Engineer: The target is the addiction module toxin RelE from Rhizobium.

Target sequence: MVGRIYKTGWFTKAARKAHISDSELREAIRQVAEGKADDLGGGVFKKRLKDNRHRSIVLANAGRFWVFAYLFAKKDRANIDDAELLAFKALAALYRKKTASDIETELRAGALVEVDDEDEA

Starting minibinder sequence: SEEEIRRLEEQIREAEAILRFLEEEKKRGKFTKIMAHLREITKLILRAKKQEKRRQERRVRRERRSGRGRR

Predicted starting complex, target first:
């Protein structure tokens, strides 16, 4: 069991524009949990998505939940820089302290959106 | 509870530290689109946490009053 999967509101819009489905995001997390991603340290991962044209930054909370925080096209960037990575690590640390109540608050505020378990036809 | 309020205060401080870091990167001329996005995410988190802290503070005040006045 990989835990609950979330995405930021911005990531949600970016994924929609890139035609990246929630089913693809769930598979990507399964692969991250299997070690099939770049571990950047501090709970931050870079994951190639199935179309291999996009990369995502994923924040992990000790196996309890995962957050897709950022999406970029391979053609636009090769990688993130050190200062960007430090900011992601700080955000990952913040997420590590969240409880279920914290997550509900952020869902209600629109800061997070849950990745759907269902493949929607 | 009082413990939930303390947790929220710590999370608020951590979010504020992220915003300060991003502001310093902007002053250095190293502000990227990713950093702008991270700033917006962090601002949303901060707003949500401050709202929840106010809710918990109201709940604690109600519990103190009901310990004296409900009976």
């Amino acid at each position: 069991m990989v835990g609950r999967i979330y995405k930021t509101g911005w990531f949600t819009k970016a994924a929609r524009k890139a035609h990246i489905s929630d089913s693809e995001l769930r598979e990507a997390i399964r692969q991250v949990a299997e070690g099939k991603a770049d571990d950047l340290g501090g709970g931050v991962f870079k994951k190639r998505l199935k179309d291999n044209r996009h990369r995502s930054i994923v924040l992990a909370n000790a196996g309890r939940f995962w957050v897709f925080a950022y999406l970029f096209a391979k053609k636009d960037r090769a990688n993130i820089d050190d200062a960007e990575l430090l900011a992601f690590k700080a955000l990952a640390a913040l997420y590590r302290k969240k409880t279920a109540s914290d997550i509900e608050t952020e869902l209600r505020a629109g800061a997070l959106v849950e990745v759907d378990d269902e493949d929607e036809a | 509870s009082e413990e939930e309020i303390r947790r929220l205060e710590e999370q608020i401080r951590e979010a504020e530290a992220i915003l300060r870091f991003l502001e310093e990167e902007k002053k250095r001329g190293k502000f990227t689109k990713i950093m702008a996005h991270l700033r917006e995410i962090t601002k949303l988190i901060l707003r949500a946490k401050k709202q929840e802290k106010r809710r918990q503070e109201r709940r604690v005040r109600r519990e103190r009053r009901s310990g004296r006045g409900r009976r």

Analyst: Every structure and binding effect we discuss is predicted by computation, not measured.

Engineer: What does Glu14Leu+Phe21Lys do to the starting binder?

Analyst: It gives a poorer predicted binder, so the starting design remains the incumbent, the best so far. Leu14 touches target Leu94 and Lys97 but gives up the glutamate's salt bridge to Lys97. Phe21 lies against target Ala83, Leu86 and Ala87, whereas Lys21 finds no lasting partner. Binder Lys49 gains packing against target Glu106. Uncovering a nonpolar patch plausibly costs something, but the effects of the two substitutions cannot be separated.

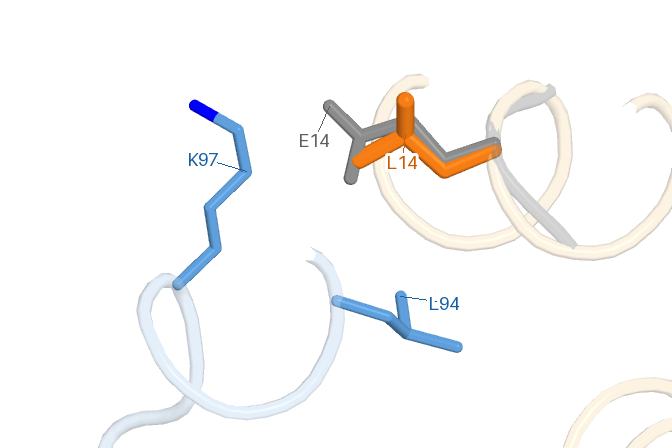
Glu14Leu is shown with the old side chain in gray, the new one in orange, and target Leu94 and Lys97 in blue. Here and below, any dashes link polar atoms that lie close in one sampled model; some don't hold up in repeat predictions, and the text doesn't count them.

Engineer: What about Lys30Met+His37Asp?

Analyst: The modelled interface improves, and both substitutions carry forward. Asp37 keeps the histidine's contacts with target Trp10 and Tyr70 and adds a hydrogen bond to Tyr70, whose hydroxyl is a natural partner for a carboxylate. Loop position 30 has no stable target contact as either residue. Nearby packing shifts: binder Ile41 gains target Trp10, while binder Leu38, Leu44 and Ile45 lose target Ala87, Ala111 and Leu94, respectively. The hydrogen bond may contribute, though Met30 could matter too.

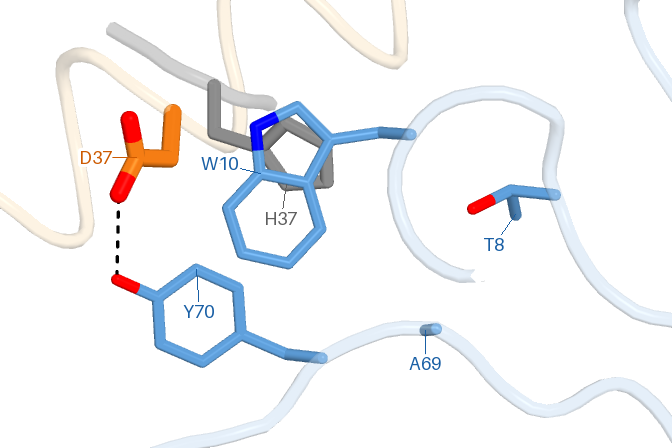
His37Asp is shown with target Thr8, Trp10, Ala69 and Tyr70.

Engineer: How does Ala15Tyr+Ile34Ser fare on that incumbent?

Analyst: It is predicted to bind far worse and is dropped. In the incumbent, Ile34 nestles among target Tyr70, Arg77, Glu84 and Phe88, while Ala15 just grazes target Leu94. The new design cannot be placed reliably on the target, so its contacts are unknown. Serine may be too small and polar for that site, tyrosine too bulky at position 15, or both.

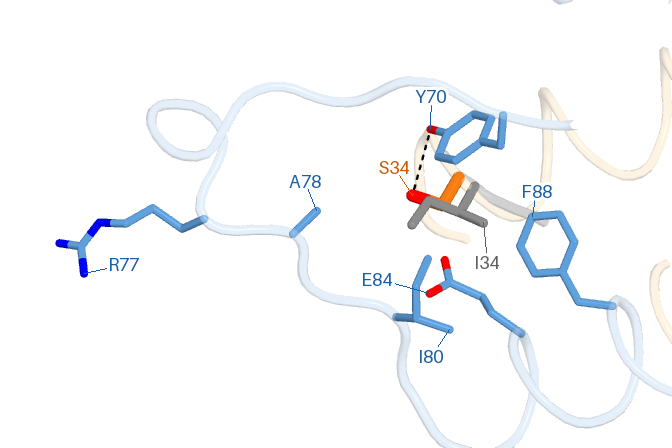
Ile34Ser is shown among target residues including Tyr70, Arg77, Glu84 and Phe88.

Engineer: And Arg55Trp, in the binder's second helix?

Analyst: The modelled interface deteriorates sharply, so Arg55 stays. The arginine sits near target Arg108, an apparently repulsive pairing, and the tryptophan makes no persistent target contact. Removing a like charge might be expected to help, so the contacts do not explain this result.

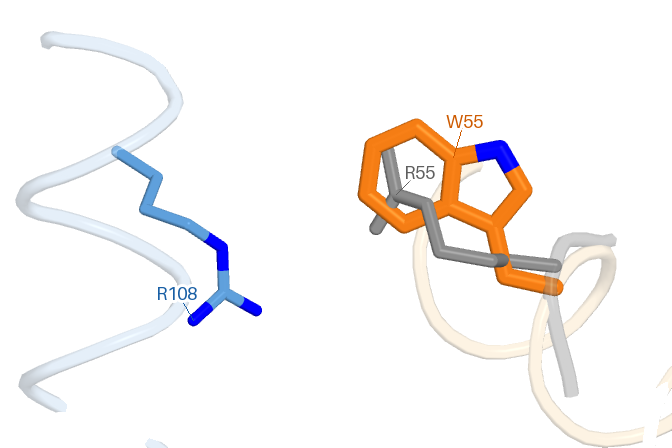
Arg55Trp is shown with target Arg108.

Engineer: What happens with Ile34Thr+Met35Glu?

Analyst: This design is a much poorer predicted binder, and the incumbent stands. Ile34's contacts include the rings of target Tyr70 and Phe88, and Met35 rests on target Ala83 and Glu84. No trustworthy arrangement of the complex emerges after the change. Threonine offers less nonpolar surface, and a glutamate could repel target Glu84; either might be responsible.

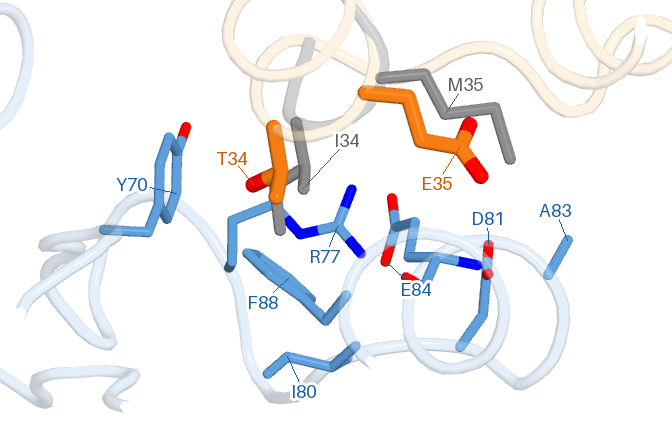
Ile34Thr+Met35Glu is laid onto the earlier design's pose, near target residues including Tyr70, Ala83, Glu84 and Phe88.

Engineer: What does Leu22Gly do in the first helix?

Analyst: Predicted binding is far worse, and Leu22 is retained. The leucine only brushes target Ala87, yet with glycine the binder's placement becomes uncertain. So light a contact hardly accounts for that. Glycine favors helices poorly and has no side chain to pack, so the damage may be to the binder's own fold.

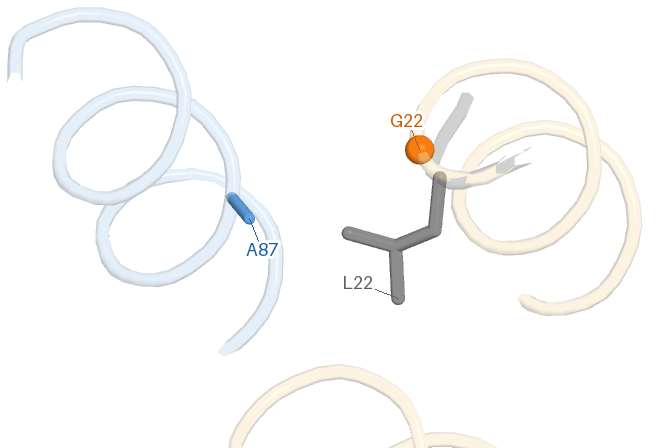
Leu22Gly is shown with target Ala87.

Engineer: How about Ile34Leu alone?

Analyst: It makes a much poorer predicted binder and is not kept. Leu34 meets the same target residues as the isoleucine: Tyr70, Arg77, Glu84 and Phe88. The contacts therefore offer no explanation. Since the two side chains are isomers, I infer that the site is sensitive to shape as well as hydrophobicity.

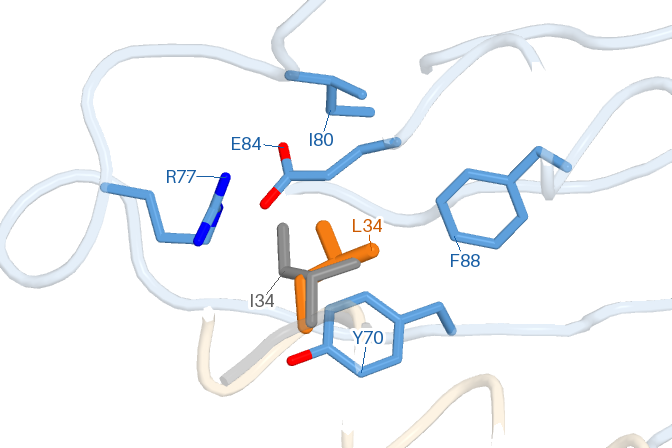
Ile34Leu is shown with target Tyr70, Arg77, Ile80, Glu84 and Phe88.

Engineer: What comes of Gln11Lys?

Analyst: The design is predicted to bind far worse, so Gln11 stays. From the first helix, the glutamine lies against target Leu94 and hydrogen-bonds to target Asp102. With lysine there is no dependable model of the complex. A lysine could in principle pair with Asp102, but target Lys97 and Lys98 are nearby, which may make a neutral amide the better fit.

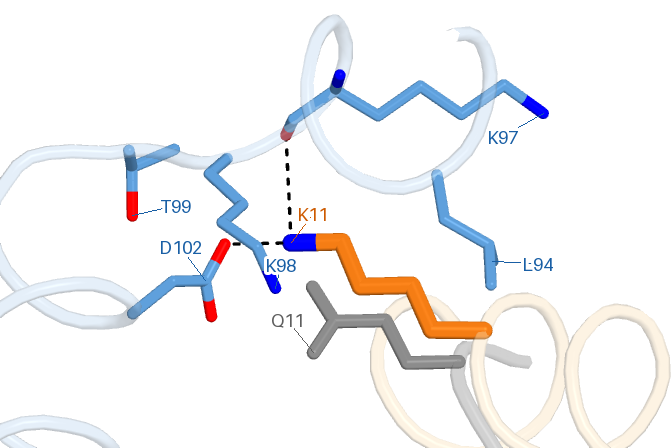
Gln11Lys is shown with target Leu94, Lys97, Lys98, Thr99 and Asp102.

Engineer: And Arg7Gln+Glu52Ser?

Analyst: The modelled interface deteriorates, and neither substitution is kept. Arg7 lightly touches target Thr99 and Asp102, while Gln7 holds no contact. Ser52 still meets target Thr105 but lacks the glutamate's salt bridge to target Arg108. Binder Lys49 also loses its salt bridge to target Asp102 and its packing against target Glu106. Reduced charge pairing is a reasonable explanation, though it cannot be assigned to either substitution.

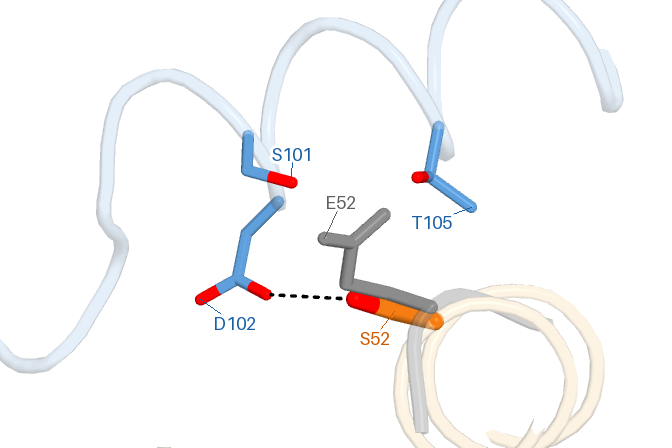
Glu52Ser is shown with target Ser101, Asp102 and Thr105, with the old binder laid onto the new pose.

Engineer: What is the effect of Asp37Glu?

Analyst: The result is a far poorer predicted binder, leaving Asp37 in place. Glu37 still contacts target Trp10 and Tyr70, but the hydrogen bond to Tyr70 disappears. Binder Leu44 regains target Ala111 without making up the difference. The charge is unchanged, which suggests that the extra methylene carries the carboxylate out of position.

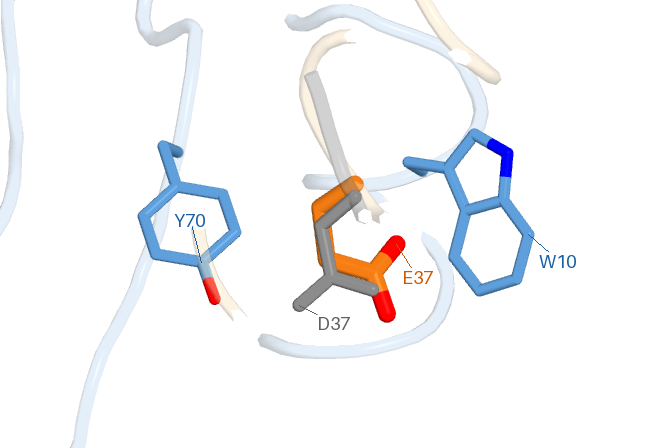
Asp37Glu is shown with target Trp10 and Tyr70.

Engineer: How does Ala48Arg do?

Analyst: It is predicted to bind much worse and is set aside. Ala48, in the second helix, makes glancing contact with target Thr105, Glu106, Ala109 and Ala111. The arginine design has no reliable bound position. Although target Glu106 offers an opposite charge, there may be too little room for so long a side chain.

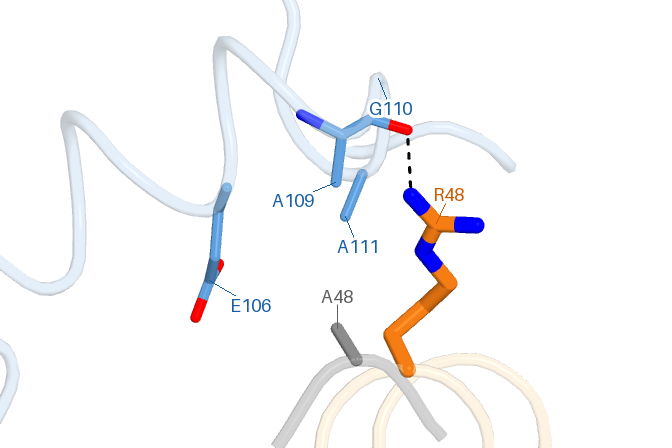
Ala48Arg is shown with target Glu106, Ala109, Gly110 and Ala111.

Engineer: What about Leu38Ile?

Analyst: This design is a better predicted binder and becomes the incumbent. Leu38 rests against target Phe88, and Ile38 keeps that contact while adding target Ala87. Farther along the second helix, binder Ile45 recovers target Leu94. Branching closer to the backbone may let the helix sit more snugly on this nonpolar face.

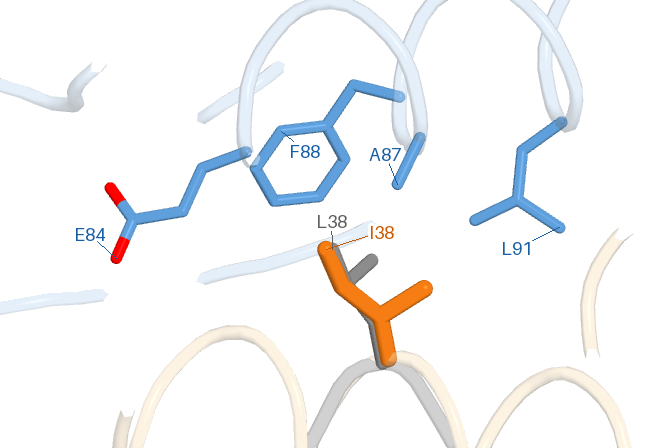
Leu38Ile is shown with target Glu84, Ala87, Phe88 and Leu91.

Engineer: With Ile38 in place, what does Leu22Val do?

Analyst: The modelled interface deteriorates, so Leu22 remains. Valine loses the leucine's faint contact with target Ala87. Binder Thr32, Met35 and Ile45 lose packing against target Glu84, Ala83 and Leu94, respectively, while binder Glu25 gains Ala83 and binder Ile38 gains Glu84. Together with the glycine result, these scattered shifts suggest that Leu22 helps hold the binder's helices in position.

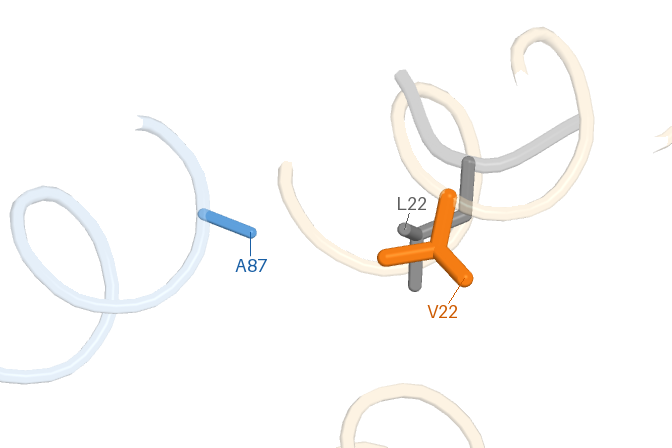
Leu22Val is shown with target Ala87.

Engineer: And Ile34Leu on this incumbent?

Analyst: It is predicted to bind worse, by a smaller margin than before, and Ile34 stays. Both side chains again touch target Tyr70, Arg77, Glu84 and Phe88, so the contacts do not distinguish them. The preference for isoleucine holds with either leucine or isoleucine at binder position 38.

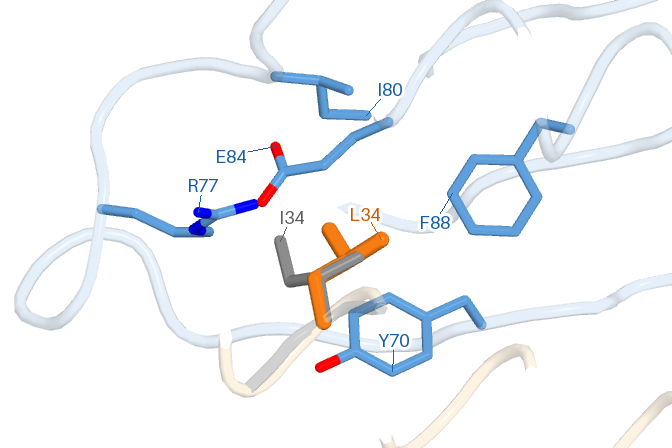
Ile34Leu is shown amid target Tyr70, Arg77, Ile80, Glu84 and Phe88.

Engineer: What happens with Glu14Met+Glu25Lys?

Analyst: The modelled interface improves, and both substitutions join the incumbent. Met14 gives up the salt bridge to target Lys97 but lies along target Ala93, Leu94 and Lys97, where a flexible nonpolar chain can cover more surface. Binder position 25 only skims target Ala83 before and after, although a positive charge might suit the acidic residues in that region. Neither substitution can be credited alone. The salt bridge is evidently dispensable here, which hints that losing Phe21 mattered in Glu14Leu+Phe21Lys.

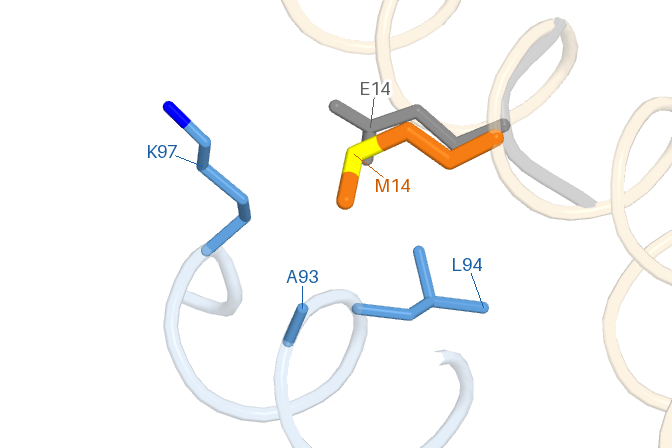
Glu14Met is shown with target Ala93, Leu94 and Lys97.

Engineer: How does Phe21Tyr compare?

Analyst: Predicted binding is about the same, and the incumbent keeps Phe21. Tyr21 preserves the contacts with target Leu86 and Ala87, and exchanges packing against target Ala83 for a hydrogen bond to its backbone. Either aromatic ring seems to serve, perhaps because the new bond only repays the cost of taking the hydroxyl out of water.

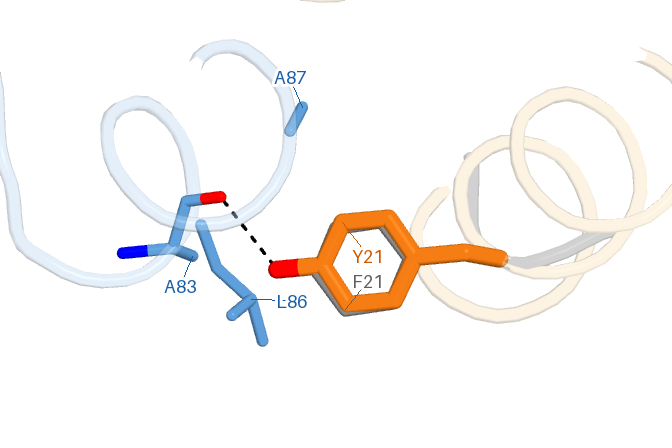
Phe21Tyr is shown with target Ala83, Leu86 and Ala87.

Engineer: What about Arg59Lys?

Analyst: The modelled interface is essentially unchanged, so Arg59 stays. Neither residue holds a target contact from this part of the second helix, and the positive charge is conserved, which fits the lack of effect.

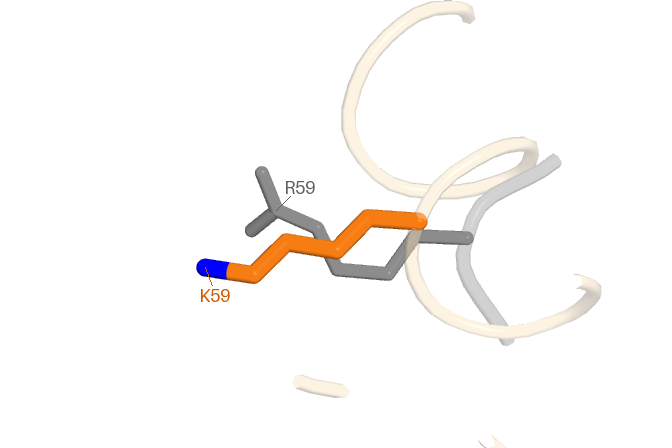
Arg59Lys is shown with no target residue close enough to be drawn.

Engineer: What does Ala48Val do?

Analyst: It yields a better predicted binder and is adopted. Where Ala48 only grazes target Thr105 and Ala109, Val48 settles against Ala109. The gain comes even though binder Ile41 loses target Thr8 and binder Glu52 loses its salt bridge to target Arg108. Set beside the arginine result, this suggests a small space that accepts a little more nonpolar bulk.

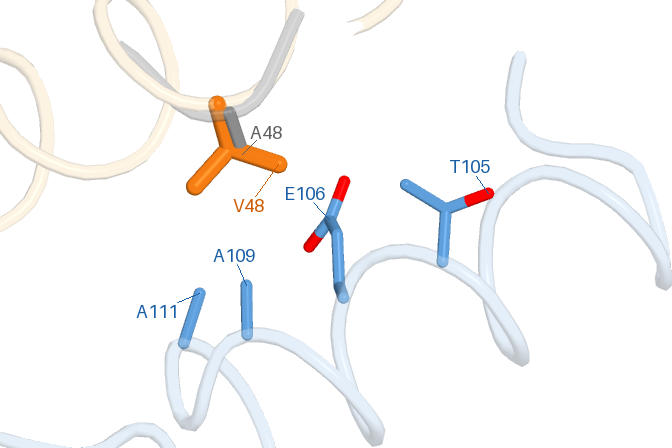
Ala48Val is shown with target Thr105, Glu106, Ala109 and Ala111.

Engineer: Which design is best overall?

Analyst: The one carrying Glu14Met+Glu25Lys+Lys30Met+His37Asp+Leu38Ile+Ala48Val. It is predicted to bind far better than the starting design, and its interface is modelled with confidence.

Final sequence: SEEEIRRLEEQIRMAEAILRFLEEKKKRGMFTKIMADIREITKLILRVKKQEKRRQERRVRRERRSGRGRR

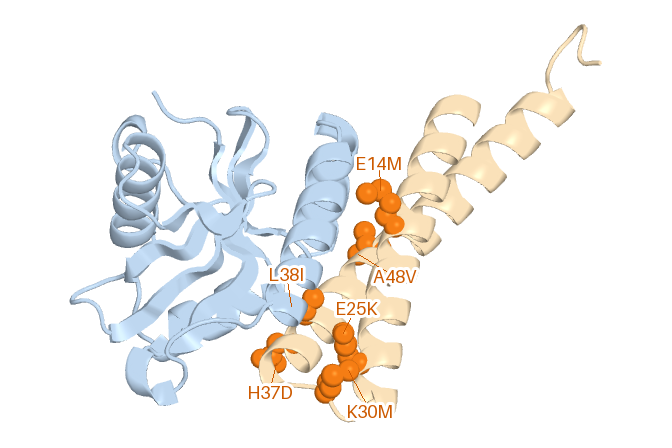
The whole final complex is shown with the target in pale blue, the binder in pale orange, and side chains that differ from the start as orange spheres.

Engineer: What does this target want from a binder?

Analyst: The predictions favor closely fitted nonpolar side chains along the target helix that runs from Ala83 to Lys97. On the binder's second helix, that means Ile34 against target Tyr70 and Phe88, and Ile38 against target Ala87 and Phe88, with isoleucine preferred to leucine at both. Binder Met35, Ile41, Leu44 and Ile45 extend this surface, and a compact Val48 meets target Ala109. On the first helix, an aromatic ring at position 21 covers target Leu86 and Ala87, Ile18 meets target Ala90 and Leu91, and Met14, favored together with Lys25, reaches target Ala93 and Leu94.

Around this surface, they favor polar groups of suitable length: a short Asp37 hydrogen-bonded to target Tyr70, and a neutral Gln11 bonded to target Asp102 and the backbone of target Lys97. The final model also has salt bridges from binder Arg7 to target Asp102, binder Glu10 to target Lys97, and binder Lys49 to target Asp102 and Glu106.

In the binder, the predictions argue against lysine at 11, glutamate at 37, arginine at 48, and the pairs that put small polar residues at 34 or lysine at 21. They also disfavor shrinking Leu22 or replacing Arg55 with tryptophan, so a position with little target contact is not automatically free to change.